Student: What surface does this antibody Fv cover?

Tutor: A patch of helices and adjoining loops on a GCN5-related N-acetyltransferase from Paracoccaceae. None of these binders has been made or assayed, so structures and binding effects alike are predictions.

Student: The target sequence is: MSLLDDPREDHLRQSWRDLVERRMPRFAVKRAWPVADANDLARILLDVAAQRPWANETRRPAGIDAPNAVLEDAIALGEAVLEGSADFVALNRVSLQMRGKLRQSA

The starting Fv is: VH: EVQLVQSGAEVKKPGSSVKVSCKASGYTYIVYIVSWVRQAPGQGLEWMGEIYSYSGNTYYAQKFQGRVTITADESTSTAYMELSSLRSEDTAVYYCARNKFPPTGLRYWGQGTLVTVSS VL: NFMLTQPHSVSESPGKTVTISCTRSSGSISSPYIQWYQQRPGSAPTTVIYRGSYRPSGVPDRFSGSIDSSSNSASLTISGLKTEDEADYYCQSYDVSTRSYVFGGGTKLTVL

Co-folded model of the target and the binder:
């Protein structure tokens, strides 16, 4: 159980890294998502999970230092996206809207 | 803590419509889903449809397609479900429920609204 | 389109353990996650398990959820049964193809 002082990340952070750096990027290409980069994916999930624009971070991927509760929600959201029960394109639009970056269809 | 408060019980005649409201209080989510679930007397739970806050998209169970309309007013944190062309078999308790996100479950439930359809 | 099948009723004595099954007809029971709801007579449902095995705050740890991939089923287990556990229990999943919630038929738990 304990990952205290272990050079490896704890299980939650390991799951998060695997999700945004490996699992979701593979789907992004197959599904032609608007983003595929791990940091972009992480930010979208964190914005939605936190219900607000997620703060800037220096460590990669974004969210690696997030409170466990936020990270658990972000992971669950990413799993829902992979399972097809959450619409990633719609989540991207929400994230952009939160940040004042959503462009209307031209 | 999110609390969902629904409008009161209604008695309706066949062929009419009913519109049930569901007001959220407490922590107000900007990304959420509101689902409507009904339960006829002595029966199980039956999902009717839902609205997604972040897209405005609605999805309806095939059984209710064409008779149900789900809307939301973000300014008042209130969702609505309108069921038209009422029949006696529509007599049920109607619940609203919502989840913070993702849409993997129904975390918060309203108290229910009894709609009785009788001539 | 899939169905979730539950036994119609189960019963057990106070202090004992009961397990309520929920079998998915097609697709994987593991994906999307199963939720469990308790509904006491005259009350709205409440969540007792979400995402397969998590308990919301306030739900006693004697409630547990599990998945059995080999039988394509989920289980709600209630140990140390109390008379207040007498209720209807529903499992629920999500149908990705229709973007619909799917409820099991419900299980009436009687505590003798």
């Amino acid at each position: 159980m304990s990952l205290l002082d272990d050079p490896r990340e704890d299980h939650l952070r390991q799951s998060w890294r695997d999700l945004v750096e490996r699992r979701m990027p593979r789907f992004a290409v197959k599904r032609a998502w608007p983003v595929a980069d791990a940091n972009d994916l992480a930010r979208i999930l964190l914005d939605v999970a936190a219900q607000r624009p997620w703060a800037n971070e220096t460590r990669r991927p974004a969210g690696i230092d997030a409170p466990n509760a936020v990270l658990e929600d972000a992971i669950a959201l990413g799993e829902a996206v992979l399972e097809g029960s959450a619409d990633f394109v719609a989540l991207n639009r929400v994230s952009l809207q939160m940040r004042g970056k959503l462009r209307q269809s031209a | 803590e999110v609390q969902l408060v629904q409008s009161g019980a209604e008695v309706k005649k066949p062929g009419s419509s009913v519109k049930v409201s569901c007001k959220a209080s407490g922590y107000t989510y900007i990304v959420y889903i509101v689902s409507w679930v009904r339960q006829a007397p002595g029966q199980g739970l039956e999902w009717m449809g839902e609205i997604y806050s972040y897209s405005g998209n609605t999805y309806y169970a095939q059984k209710f397609q064409g008779r149900v309309t789900i809307t939301a007013d973000e300014s008042t944190s209130t969702a609505y479900m309108e069921l038209s062309s009422l029949r006696s078999e529509d007599t049920a308790v109607y619940y609203c429920a919502r989840n913070k996100f993702p849409p993997t479950g129904l975390r918060y439930w309203g108290q229910g609204t009894l709609v009785t359809v009788s001539s | 389109n899939f169905m979730l099948t539950q036994p119609h009723s189960v019963s057990e004595s106070p202090g004992k353990t009961v397990t309520i099954s929920c079998t998915r007809s097609s697709g994987s029971i593991s994906s999307p996650y199963i939720q469990w709801y308790q509904q006491r007579p005259g009350s709205a449902p409440t969540t007792v398990i979400y995402r397969g095995s998590y308990r919301p705050s306030g739900v006693p740890d004697r409630f547990s959820g599990s998945i059995d991939s080999s039988s394509n089923s989920a289980s709600l287990t209630i140990s140390g049964l109390k008379t207040e556990d007498e209720a209807d229990y529903y499992c629920q999943s999500y149908d990705v193809s229709t973007r619909s919630y799917v409820f099991g038929g419900g299980t009436k738990l009687t505590v003798l």

How are residues labelled?

Tutor: Sequentially along each chain. Binder residues carry HC or LC, for heavy or light chain, and the rest are the target's. Each mutant is built from and compared with the incumbent, the best design so far.

Student: Does HC Tyr54→Phe + LC Ser31→Met weaken binding?

Tutor: Yes, it is predicted to. HC Tyr54 rests against Ala90 and Leu91, while LC Ser31 has no lasting contact. The mutant cannot be placed reliably, so the cost could lie with either the missing hydroxyl or the bulkier methionine.

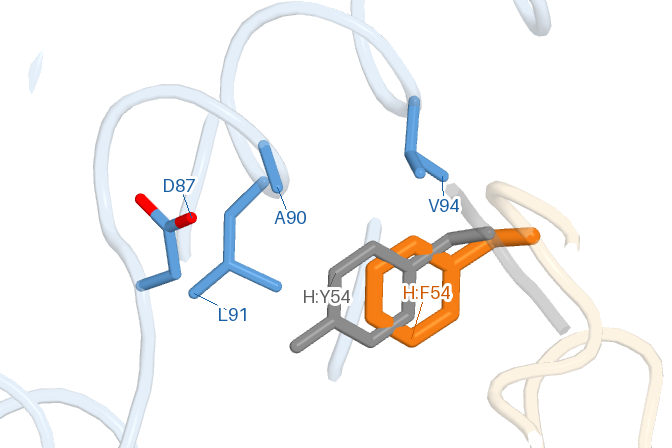
HC Tyr54→Phe is overlaid on the earlier pose near Asp87, Ala90, Leu91 and Val94, with the old side chain gray, the new one orange and target residues blue. Each close-up shows one of several predicted models, with close polar atoms joined by dashes; the description keeps to bonds found in a majority of the models.

Student: Would the LC Pro32→Asn mutant bind more weakly than the incumbent, or more strongly?

Tutor: More weakly, the prediction says. The proline has no steady partner on the target, and the mutant's pose is uncertain. Contacts don't explain this, though proline's rigidity may help shape the loop.

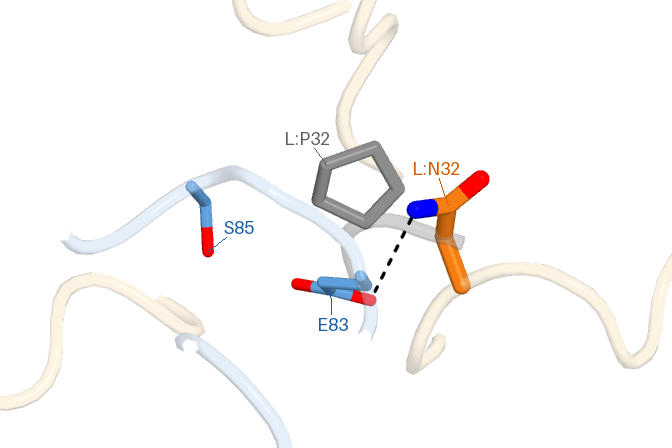
LC Pro32→Asn is shown with Glu83 and Ser85.

Student: Does LC Tyr54→Lys favour binding or disfavour it?

Tutor: It favours predicted binding, and this mutant becomes the incumbent. The tyrosine has no consistent contact, whereas lysine forms a salt bridge with Glu72, so a flexible positive side chain seems to suit this acidic spot. Elsewhere, HC Phe101 gains contact with Asp73, and HC Pro102 leaves Ala76.

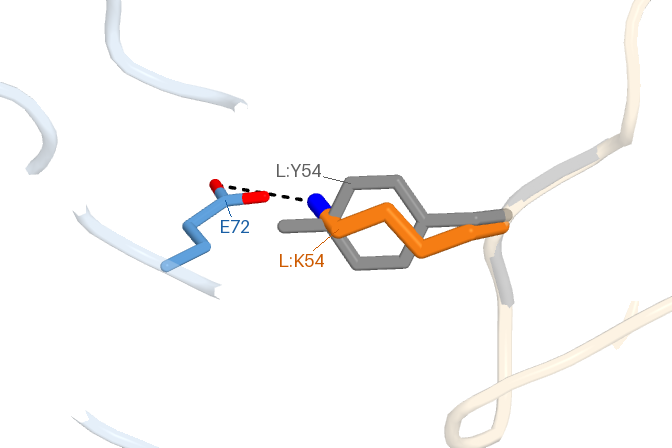
LC Tyr54→Lys is shown with Glu72, the old binder overlaid on the new pose.

Student: Does HC Phe101→Tyr + LC Ser31→Gly + LC Val96→Ile weaken binding?

Tutor: Yes, the computed loss is large. HC Phe101 lies against Asp73 and Leu77, LC Ser31 grazes Glu83, and LC Val96 grazes Glu83 and Ser85. No dependable pose emerges for the mutant. The added hydroxyl may be awkward to bury, or glycine may loosen its loop, but the effects cannot be separated.

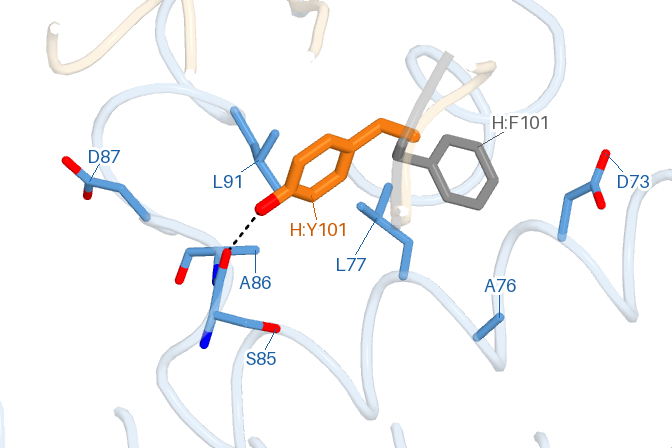
HC Phe101→Tyr is shown among target residues including Asp73, Leu77 and Ala86.

Student: Would HC Tyr54→Phe + LC Val96→Phe make binding weaker or stronger?

Tutor: Weaker, by prediction. In this incumbent HC Tyr54 leans on Val94 and LC Val96 only brushes Glu83 and Ser85; the new contacts are unresolved. Both mutants lacking that tyrosine's hydroxyl fare worse, which hints that it matters, although each carries another substitution.

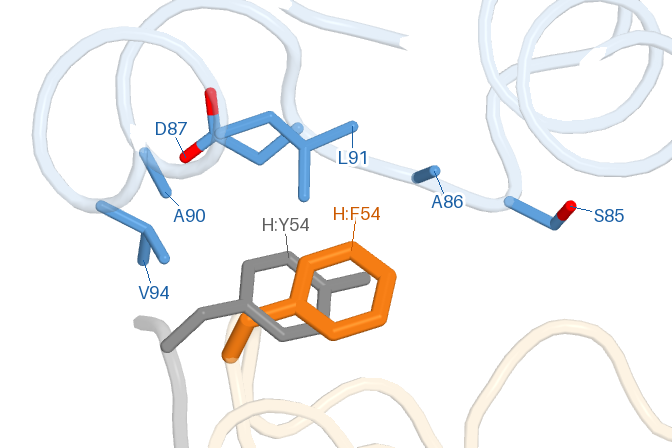
HC Tyr54→Phe is shown with a stretch including Asp87, Ala90, Leu91 and Val94.

Student: Is HC Pro102→Val + LC Pro32→Arg favourable for binding or unfavourable?

Tutor: Favourable in the model, and both substitutions carry forward. HC Pro102 hardly reaches Ser85, but valine settles against nonpolar Leu77 and Ala80. LC Arg32, replacing a proline with no steady contact, runs along Glu79 and forms a salt bridge with Glu83. LC Tyr33 also gains a hydrogen bond to Glu83, while HC Lys100 slips off Gln51. Better packing, charge pairing or both could be responsible.

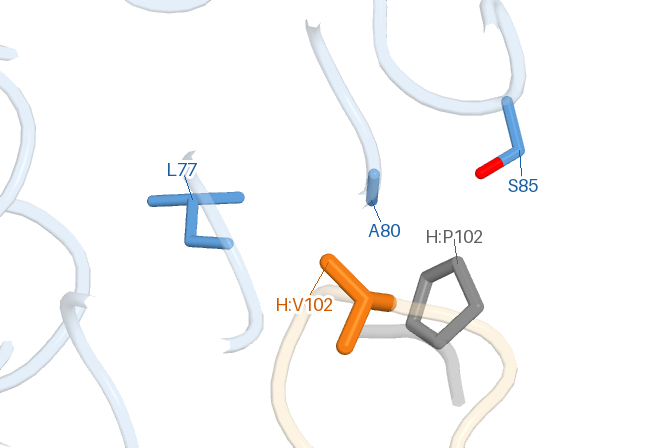
HC Pro102→Val is shown with Leu77, Ala80 and Ser85.

Student: Does HC Tyr54→Arg weaken binding?

Tutor: Yes, predicted binding falls sharply. The tyrosine ring covers Ala90 and Leu91, whereas arginine merely skims Gln97, and HC Phe101 loses contact with Ala49. A charged side chain is probably a poor replacement for a ring on this nonpolar stretch of helix.

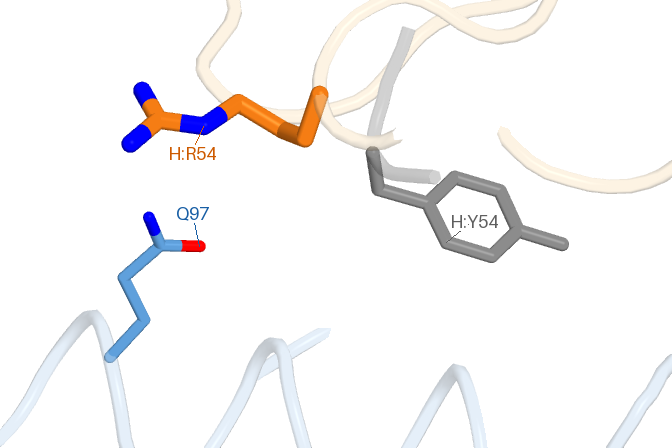
HC Tyr54→Arg is shown with Gln97, the old binder overlaid on the new pose.

Student: Would the HC Tyr27→Ser + HC Val31→Glu mutant bind more weakly or more strongly?

Tutor: Far more weakly, as modelled. HC Tyr27 only brushes Gln51, but HC Val31 nestles against Val48 and Val94, and its backbone hydrogen-bonds to Gln51. The mutant has no trustworthy pose. Putting a carboxylate among valines is plausibly costly, though the lost tyrosine may also matter.

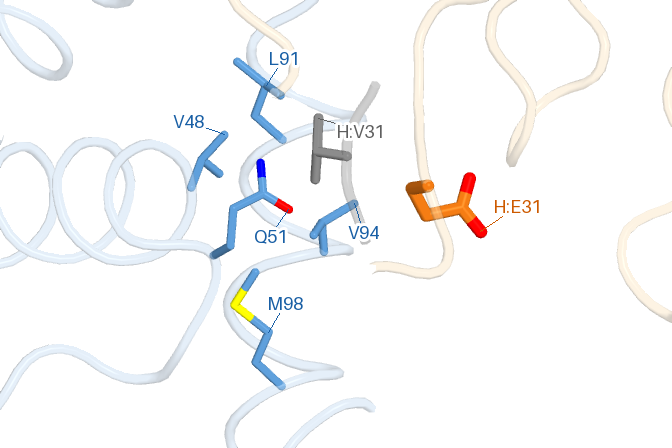
HC Val31→Glu is overlaid on the earlier pose near Val48, Gln51, Leu91, Val94 and Met98.

Student: Does HC Phe101→Trp + LC Arg32→Lys + LC Tyr94→Phe favour binding or disfavour it?

Tutor: It is expected to disfavour it. Tryptophan touches Val48, Ala49, Asp73 and Leu77 just as phenylalanine does, and LC Phe94 stays against Ser85. LC Lys32 keeps the Glu83 salt bridge but lacks arginine's contact with Glu79. That loss may contribute, but it isn't isolated here.

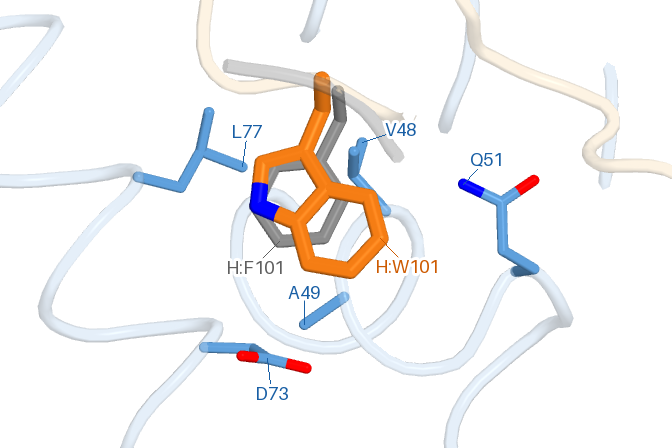
HC Phe101→Trp is shown with Val48, Ala49, Gln51, Asp73 and Leu77.

Student: Does HC Tyr52→Arg + HC Phe101→Lys + LC Arg32→Tyr weaken binding?

Tutor: Yes, severely, according to the prediction. The original residues supply, respectively, a hydrogen bond to the Ser85 backbone, packing around Val48 and Leu77, and the Glu83 salt bridge. The mutant cannot be positioned with confidence. It may suffer from adding charge at a largely nonpolar site while removing it beside an acid.

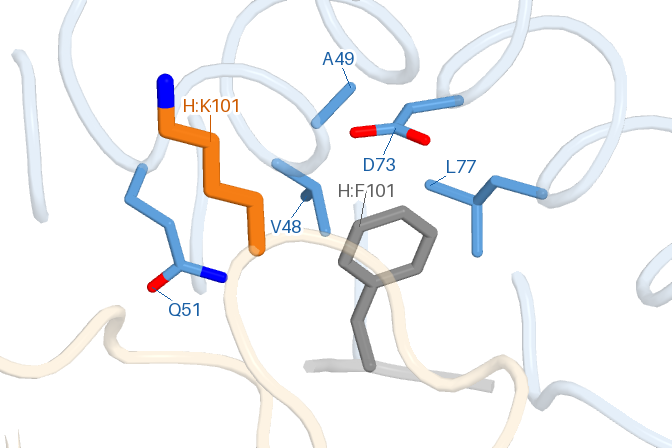
HC Phe101→Lys is overlaid on the earlier pose near Val48, Ala49, Asp73 and Leu77.

Student: Would HC Tyr52→Pro + HC Ser55→Asn + HC Phe101→Pro give weaker binding or stronger?

Tutor: Stronger, the model suggests, and all three join the incumbent. HC Ser55 scarcely meets Ala90, while asparagine hydrogen-bonds to Asp87. HC Pro52 gives up the bond to the Ser85 backbone, and HC Pro101 keeps only Val48 of the ring's partners. HC Lys100 returns to Gln51, and HC Val102 leaves Leu77. Perhaps the new hydrogen bond and stiffer loops outweigh the lost contacts, but no single substitution can take the credit.

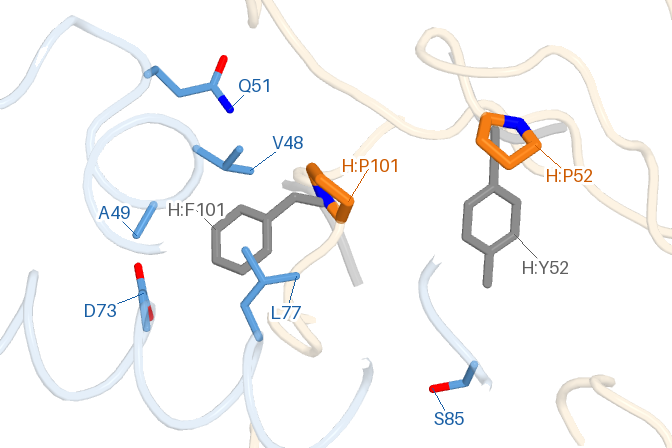
HC Phe101→Pro + HC Tyr52→Pro is shown with Val48, Ala49, Gln51, Asp73, Leu77 and Ser85.

Student: Does HC Val31→Asn favour binding or disfavour it?

Tutor: It strongly disfavours predicted binding. Yet the backbone bond to Gln51 and the contact with Val94 both persist, and HC Tyr54 now reaches Val94 too. The contacts don't account for the drop. One possibility is that the amide sheds water without finding a polar partner.

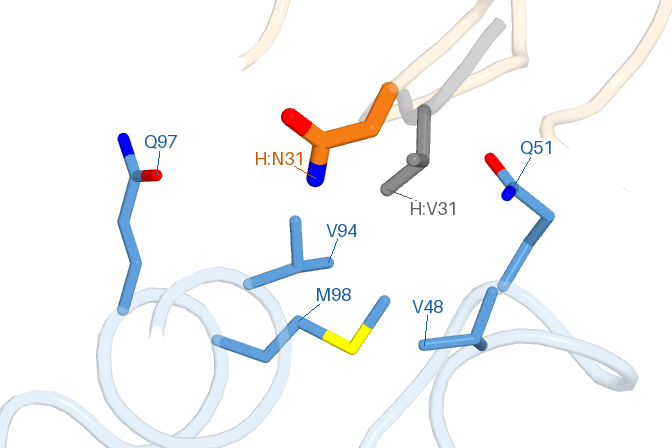
HC Val31→Asn is shown with Val48, Gln51, Val94, Gln97 and Met98.

Student: Does LC Tyr33→Arg + LC Arg51→Lys + LC Arg99→Gly weaken binding?

Tutor: Yes, by a wide computed margin. LC Tyr33 hydrogen-bonds to Glu83 and Ser85, LC Arg51 pairs with Asp73 and lies against Ala76, and LC Arg99 hydrogen-bonds to the Gly84 backbone. The mutant's placement is unclear, but changing all three probably disrupts this polar network.

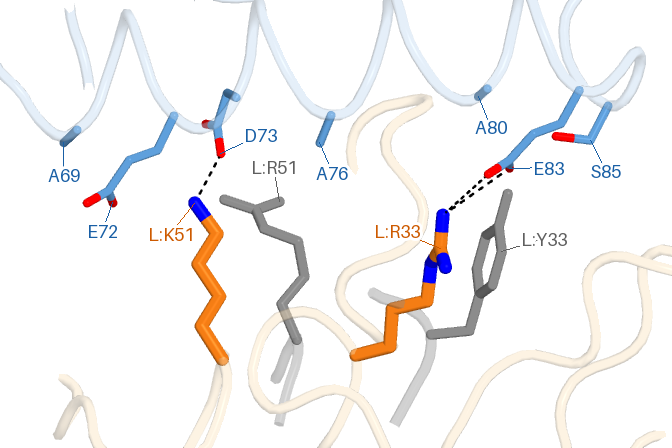
LC Arg51→Lys + LC Tyr33→Arg is shown with target residues including Asp73, Ala76, Glu83 and Ser85.

Student: Would the HC Asn55→Asp + LC Arg32→Ser mutant bind more weakly or more strongly?

Tutor: It is predicted to bind more weakly. Aspartate puts a negative charge beside Asp87 in place of a hydrogen bond. Serine just grazes Glu83, losing arginine's salt bridge and its Glu79 contact. LC Tyr33 also loses its hydrogen bond to Glu83, though it gains contact with Ala76, as HC Tyr54 does with Val94. Both substitutions seem a poorer match for the target's acids.

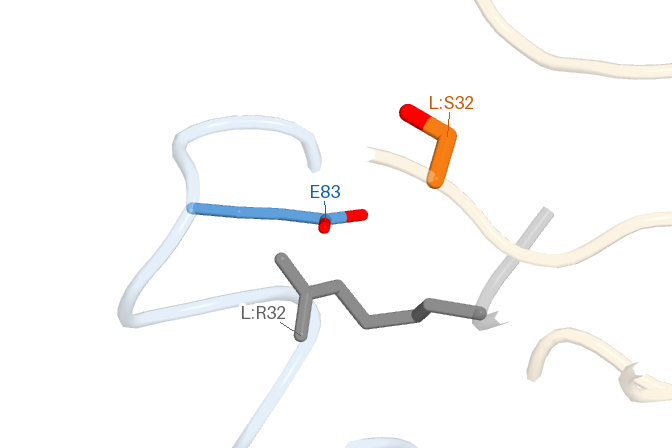
LC Arg32→Ser is shown with Glu83, the old binder overlaid on the new pose.

Student: Is HC Val31→Gln + HC Val102→His favourable for binding or unfavourable?

Tutor: Very unfavourable in the prediction. The valines sit against Val94 and Asp73, respectively, and the mutant finds no convincing pose. Larger, more polar side chains may fit badly. That agrees with the other replacements of HC Val31, although histidine could share the blame.

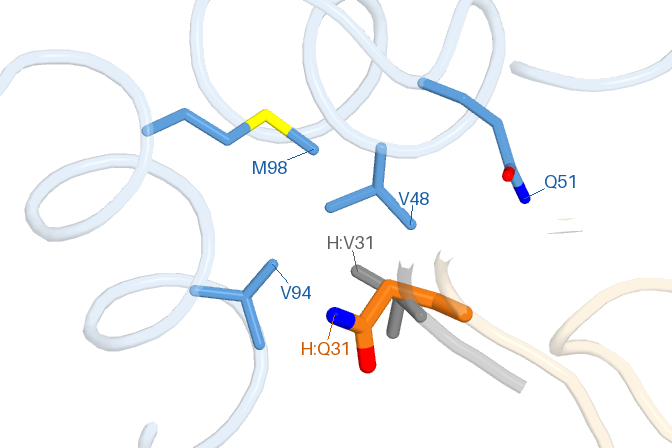
HC Val31→Gln is shown with Val48, Gln51, Val94 and Met98.

Student: Which design ranks best overall?

Tutor: The one carrying HC Tyr52→Pro + HC Ser55→Asn + HC Phe101→Pro + HC Pro102→Val + LC Pro32→Arg + LC Tyr54→Lys. Its predicted binding is far better than the start's, with moderate confidence in the modelled interface.

Its sequence is: VH: EVQLVQSGAEVKKPGSSVKVSCKASGYTYIVYIVSWVRQAPGQGLEWMGEIPSYNGNTYYAQKFQGRVTITADESTSTAYMELSSLRSEDTAVYYCARNKPVPTGLRYWGQGTLVTVSS VL: NFMLTQPHSVSESPGKTVTISCTRSSGSISSRYIQWYQQRPGSAPTTVIYRGSKRPSGVPDRFSGSIDSSSNSASLTISGLKTEDEADYYCQSYDVSTRSYVFGGGTKLTVL

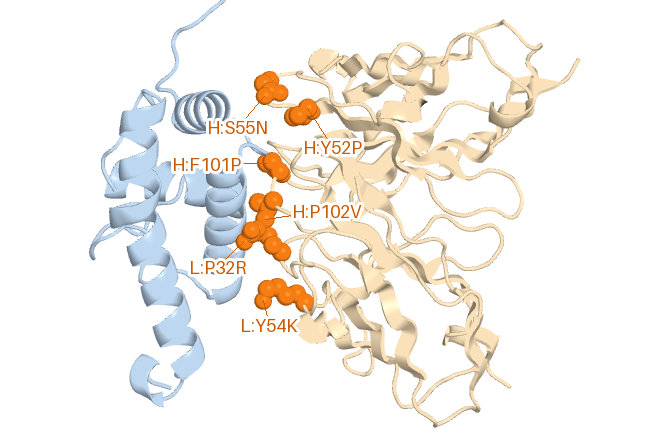
The final complex shows the target in pale blue and the binder in pale orange, with side chains that differ from the start as orange spheres.

Student: So what does this target want from a binder?

Tutor: On the nonpolar patch, the predictions favour compact, hydrophobic HC Val31 against Val94 and aromatic HC Tyr54 over Ala90 and Leu91, with the backbones of HC Ile30 and HC Val31 holding Gln51. Modest nonpolar residues serve at HC 101 and HC 102, and a ring like phenylalanine's at HC 101 is dispensable in the best combination.

Facing the acids, they favour positive charges and hydrogen-bond donors: LC Lys54 for Glu72, LC Arg51 and HC Lys100 for Asp73, LC Arg32 and LC Tyr33 for Glu83, and HC Asn55 for Asp87. Of these, only LC Lys54 is supported by a substitution made alone.

They argue against polar side chains at HC 31 and arginine at HC 54 and, less directly, against an acid beside Asp87 or dismantling the light chain's polar network.